The surface this binder covered on the archaeal DUF4443 domain-containing protein was a patchwork of strands, helices and loops, mixing hydrophobic side chains with charged ones and accessible backbone. All structures and effects described here were computed, so they are plausible predictions that nobody has checked by measurement.

Target sequence: MEAIRQLLEVREVKGPAPAFTSVQLLYAVILIGSSAVMGRKRLKDLLGIGEGSVRTMVSRLVSNGLASSSREGLRLTEKGMELYSYLNKTISELKRVVFEMPWDAKHNFGLVVRGMAGRVSTGVEERDEAVRNGASAAMVLTYTESGLEMPRVSNLSLERPEFAGRIISLFNPSVGDVVIIAGADDEMRSRYAALAAAVKLAVGKA

Starting 80-residue minibinder: MTEKELEKELKKEFKKFKKELKKNKKKFKNSKLQEILDGGKSAKEALIFYYVVPLPKEFKPFIPYFKKFLEILDKIRKLK

At the outset, binder helix 3 laid Ile48 against target Met150, Phe49 against Pro102, Tyr51 across Thr122, Val124, Met150 and Val153, and Val52 against Trp103, Ala138 and Met139. Val52 also shared a backbone hydrogen bond with Ala138, target Arg127 hydrogen-bonded to nearby binder backbone, and binder Pro54 rested on target Val131. From binder helix 4, Leu70, Asp74 and Arg77 met target Arg152. Each candidate was made from, and compared with, the best design so far, called the reference.

When R77Y was introduced into the reference, predicted binding weakened. Binder Arg77 had leaned on target Arg152 and hydrogen-bonded to its backbone. Tyrosine kept the packing but not the bond, a likely cost, and the contacts of binder Phe49 and Leu70 also lapsed.

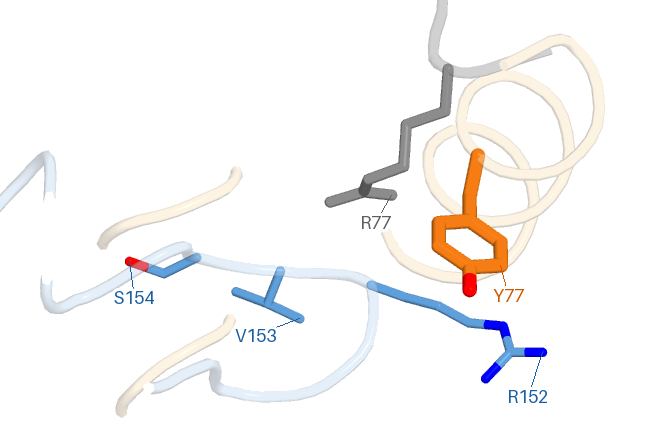
R77Y, with the old side chain in gray, the new one in orange, and target Arg152, Val153 and Ser154 in blue. These views use one predicted model apiece and draw its polar contacts as dashes; the text follows the consensus of the predictions, so the two can differ.

The effect of V52M/P54I on modelled binding was detrimental. At the end of helix 3, methionine lost valine's packing and its backbone bond to target Ala138. In the following loop, isoleucine left target Val131 and only grazed Arg127. Either mutation could have unseated this stretch.

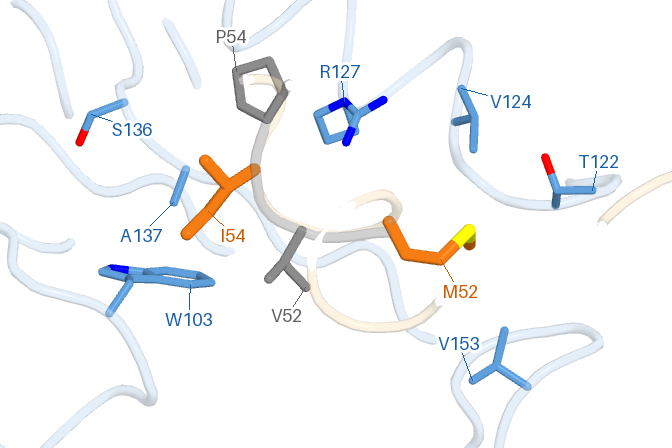
V52M/P54I with target residues including Trp103, Arg127, Ser136 and Ala137.

L70M/D74L/R77S on the binder sent predicted binding down against the reference. Met70 shifted to target Thr122, Leu74 could not keep aspartate's salt bridge to target Arg152, and Ser77 found no lasting partner. Helix 4 had largely let go of that arginine, which probably explained the combined loss.

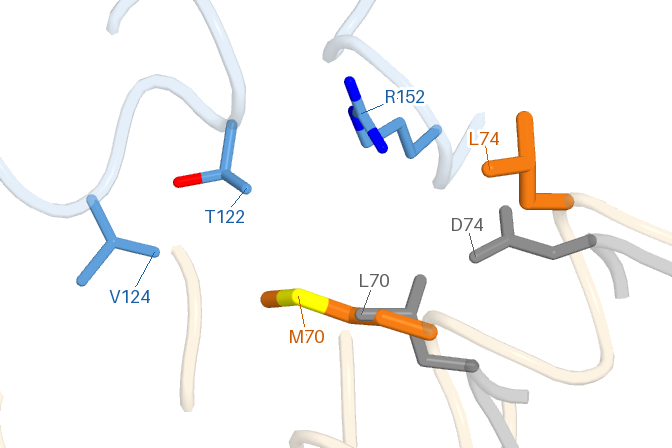
L70M/D74L with target Thr122, Val124 and Arg152.

The verdict on R77M was reduced binding in the model. Methionine is long and flexible like arginine, but its side chain donates no hydrogen bonds. It did not settle on the target, and binder Leu70 came away from target Arg152 too, suggesting that length alone was insufficient.

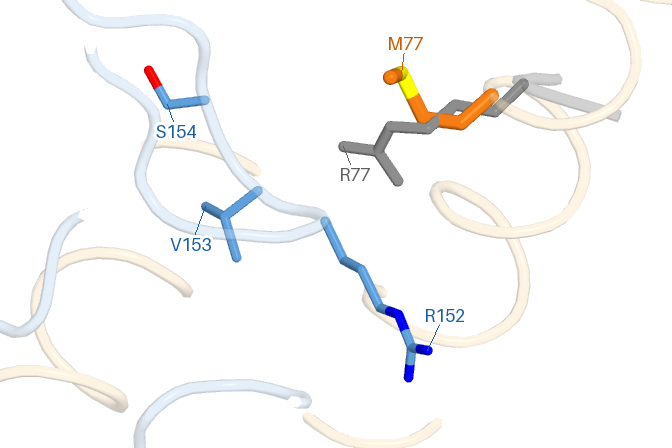
R77M with target Arg152, Val153 and Ser154.

I48M seemed to help predicted binding, and this candidate became the reference. The helix 3 residue stayed on target Met150 and now reached Ser154, although binder Phe49 parted from target Pro102. An unbranched, flexible hydrophobic chain may have followed this surface better than isoleucine.

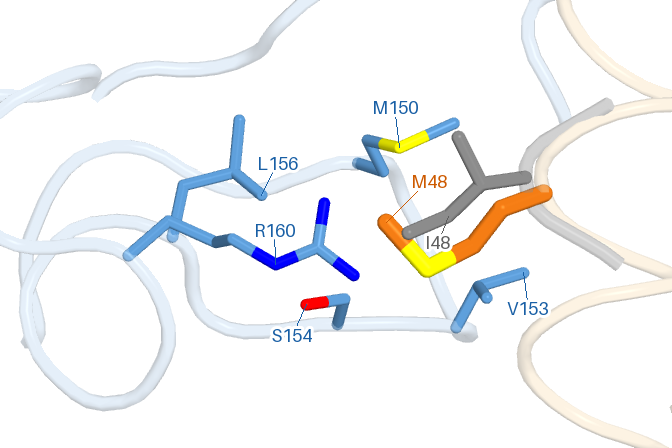
I48M with target residues including Met150, Val153 and Ser154.

When R77D went into the new reference, computed binding weakened. By then binder Arg77 lay against target Arg152 with their positive charges close, so an acid might have looked attractive. Aspartate made no stable contact, however, perhaps because it was too short to exploit the opposite charge.

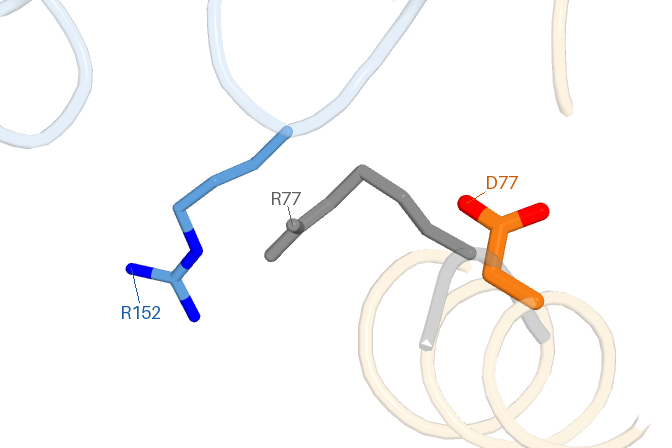
R77D with target Arg152.

The predicted effect of L73E/D74H was unfavorable. On helix 4, Glu73 and Arg77 picked up contact with target Val153, while His74 lay against target Arg152 without aspartate's salt bridge. Histidine is mostly neutral, and the added packing apparently did not repay the lost charge pair, though neither mutation was tested alone.

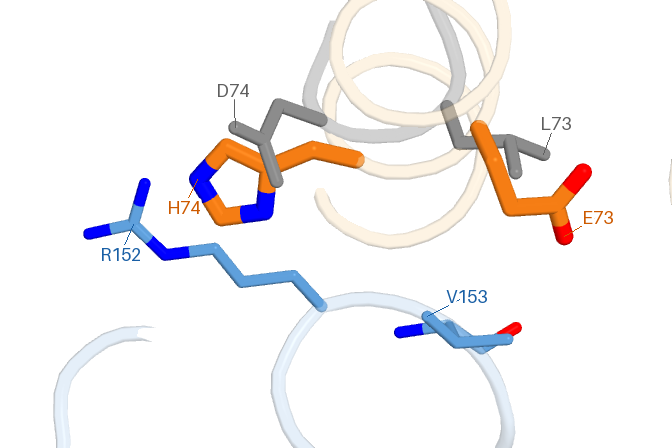
L73E/D74H with target Arg152 and Val153.

With K60E/L70Q on the binder, modelled binding went up, and both mutations were carried forward. Gln70 preserved leucine's contact with target Arg152 and added a hydrogen bond to its backbone, something an amide can offer and a hydrocarbon cannot. Position 60, also in helix 4, stayed off the target before and after, while helix 3 gained some packing and lost some. The new bond was an appealing explanation, but Glu60 could have contributed.

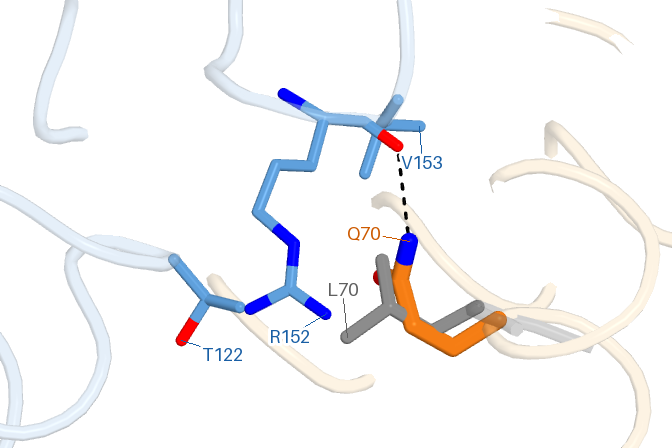
L70Q with target Thr122, Arg152 and Val153.

For Y51N, the verdict was essentially unchanged predicted binding, so the reference stood. Asparagine gave up the ring's contacts with target Thr122 and Val153 but retained Val124 and the backbone bond to Arg127. Neighbors may have compensated, as when binder Val52 regained its packing against target Ala138. The ring looked dispensable.

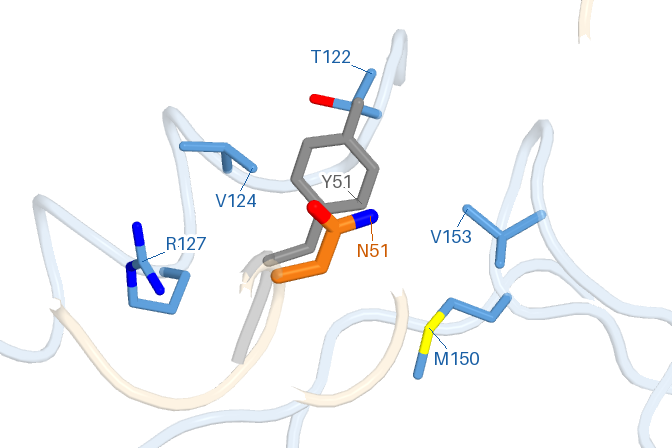
Y51N with target Thr122, Val124, Arg127, Met150 and Val153.

K44G/F49L/R77N appeared to hurt binding in the model. Glycine removed the salt bridge from binder Lys44 to target Glu159 and may also have loosened helix 3. Leu49 and Asn77 merely brushed their former target partners, Pro102 and Arg152. Extra packing by binder Met48 and Val52 evidently fell short of offsetting these changes.

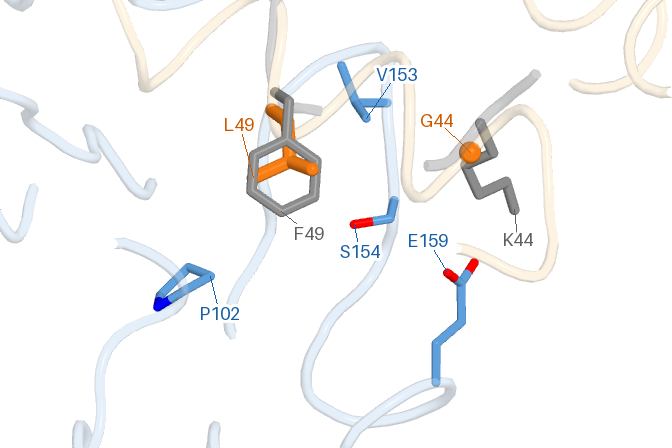
K44G/F49L with target Pro102, Val153, Ser154 and Glu159.

Introducing P54V into the reference weakened predicted binding. Valine sat against target Val131 just as proline had, so the contacts did not explain the result. One possibility is that proline's constrained backbone held the binder loop in a useful shape.

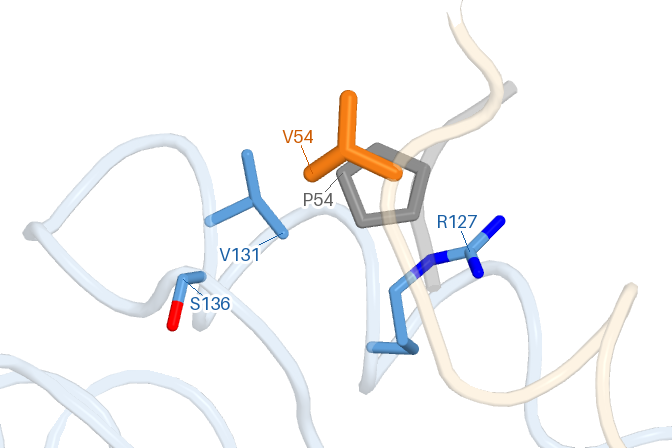
P54V with target Arg127, Val131 and Ser136.

The effect of M48F/Q70W on computed binding was strongly detrimental. Both aromatics touched more of the target, Phe48 adding Pro102 and Met139 and Trp70 adding Thr122. However, the hydrogen bond from position 70 to the target Arg152 backbone disappeared, and binder Phe49 lost Pro102. The rigid rings may have distorted the fit, a reminder that more contact need not mean a better design.

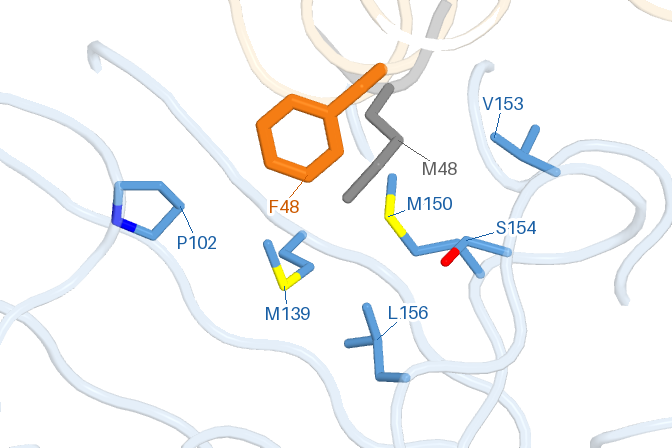
M48F with target residues including Pro102, Met139 and Met150.

K32M/D74E on the binder took predicted binding far below the reference. In helix 2, methionine erased the salt bridge that Lys32 then made with target Asp104. Glu74 still paired with target Arg152, but binder Gln70 lost its bond to that residue's backbone. The missing charge, a shift imposed by the longer acid, or both could have been responsible.

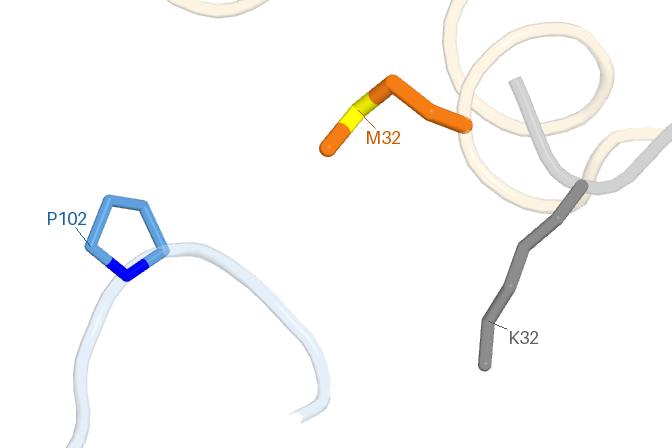
K32M with target Pro102, the old binder superimposed on the new pose.

The verdict on Q34Y/Y51N/V52S was improved binding in the model, making this the reference. Ser52 released target Met139 but kept Trp103 and the backbone bond to Ala138. Binder Val53 traded its backbone bond with target Arg127 for packing against Trp103, while Asn51 held on to Val124 and Arg127. Position 34, in helix 2, had no regular target partner either way. Smaller side chains may have let the end of helix 3 settle differently. Since Y51N alone had been neutral, the gain presumably needed at least one of the other mutations.

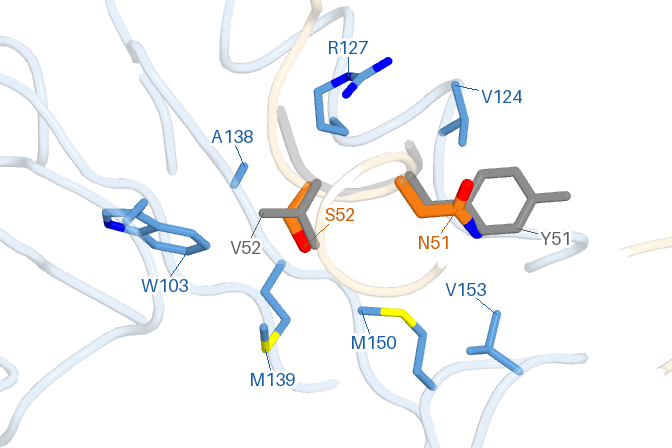
Y51N/V52S with target residues including Trp103, Val124, Arg127 and Ala138.

P54L/D74Q seemed to hurt predicted binding severely. The binder could no longer be placed reliably, leaving no new contacts to interpret. The candidate had given up both the proline on target Val131 and the charge paired with target Arg152, and losing these separate anchors together may have been too much.

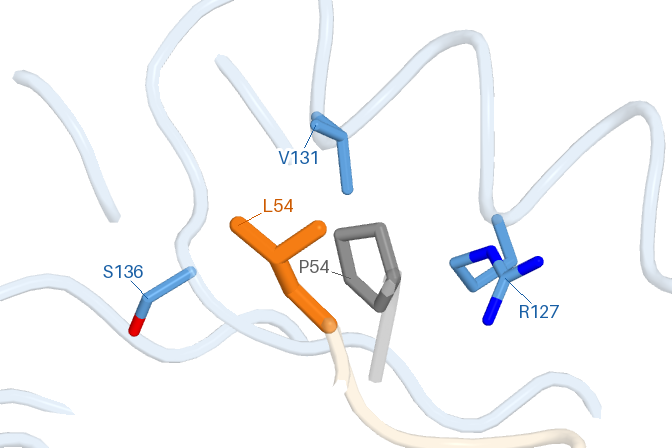
P54L with target Arg127, Val131 and Ser136.

When I36K/N51Q/P54I was introduced, modelled binding weakened sharply. Lys36 in helix 2 reached target Trp103, while binder Val53 lost it. Gln51 came off target Val124, and a backbone bond to target Arg127 moved from binder Tyr50 to Val53. Ile54 still touched target Val131. The region around the loop seemed to have rearranged, though no single mutation could be blamed.

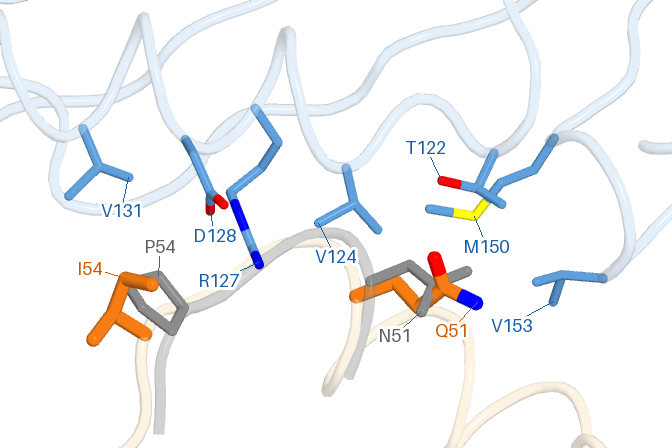
N51Q/P54I with target residues including Val124, Arg127 and Val131.

The predicted effect of K32S/N51Y/D74W was highly unfavorable. Ser32 and Trp74 abolished the salt bridges to target Asp104 and Arg152, and binder Arg77 also left Arg152. The restored Tyr51 met target Val153 instead of Val124, and binder Val53 slipped off target Trp103. Losing the charge pairs was a plausible cause, but the tyrosine's share was unresolved.

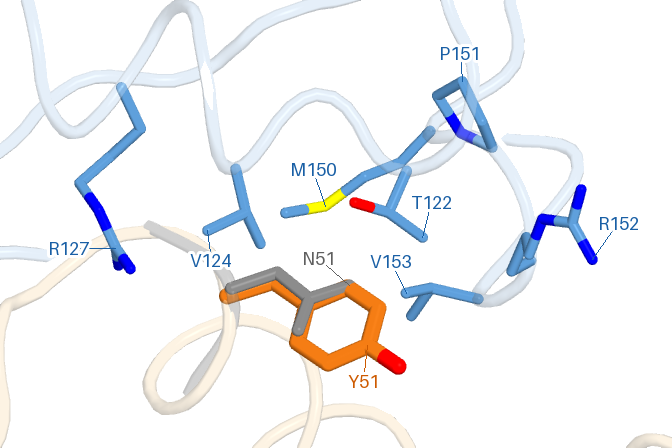
N51Y with target residues including Val124, Arg127 and Val153.

The best design overall was therefore Q34Y/I48M/Y51N/V52S/K60E/L70Q, with far better predicted binding than the start and a confidently modelled interface. In that complex, binder Glu45 also formed a salt bridge with target Arg160, binder Leu47 touched target Val153, and binder Met48 lay against target Met139, Met150 and Arg160.

Its sequence: MTEKELEKELKKEFKKFKKELKKNKKKFKNSKLYEILDGGKSAKEALMFYNSVPLPKEFEPFIPYFKKFQEILDKIRKLK

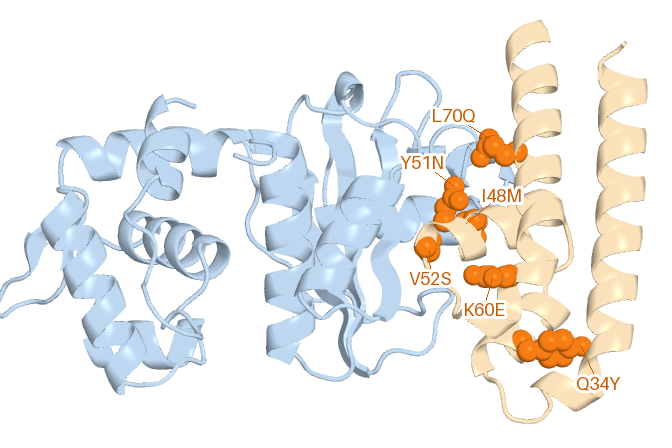
The whole final complex, with the target in pale blue, the binder in pale orange and side chains that differ from the start as orange spheres.

For this target, the predictions favored a binder whose backbone at positions 50 to 52 hydrogen-bonded to target Arg127 and Ala138. Around it, they favored flexible methionine at 48 against target Met150, valine at 53 beside target Trp103, and proline at 54 on target Val131. Compact, polar Asn51 and Ser52 suited the site in combination, with the caveat that they arrived alongside Tyr34.

Farther out, the predictions favored matched polar groups: binder Lys32 for target Asp104, binder Lys44 for target Glu159, and binder Gln70, Asp74 and Arg77 around target Arg152, supplying a hydrogen-bonding amide, a short acid and a long packing side chain. The clearest things to avoid were replacing Arg77 or Pro54, since single mutations at each lowered predicted binding. On the less direct evidence of combined mutations, the model also disfavored removing the salt bridges, putting methionine at 52, or placing large aromatics at 48 and 70 together.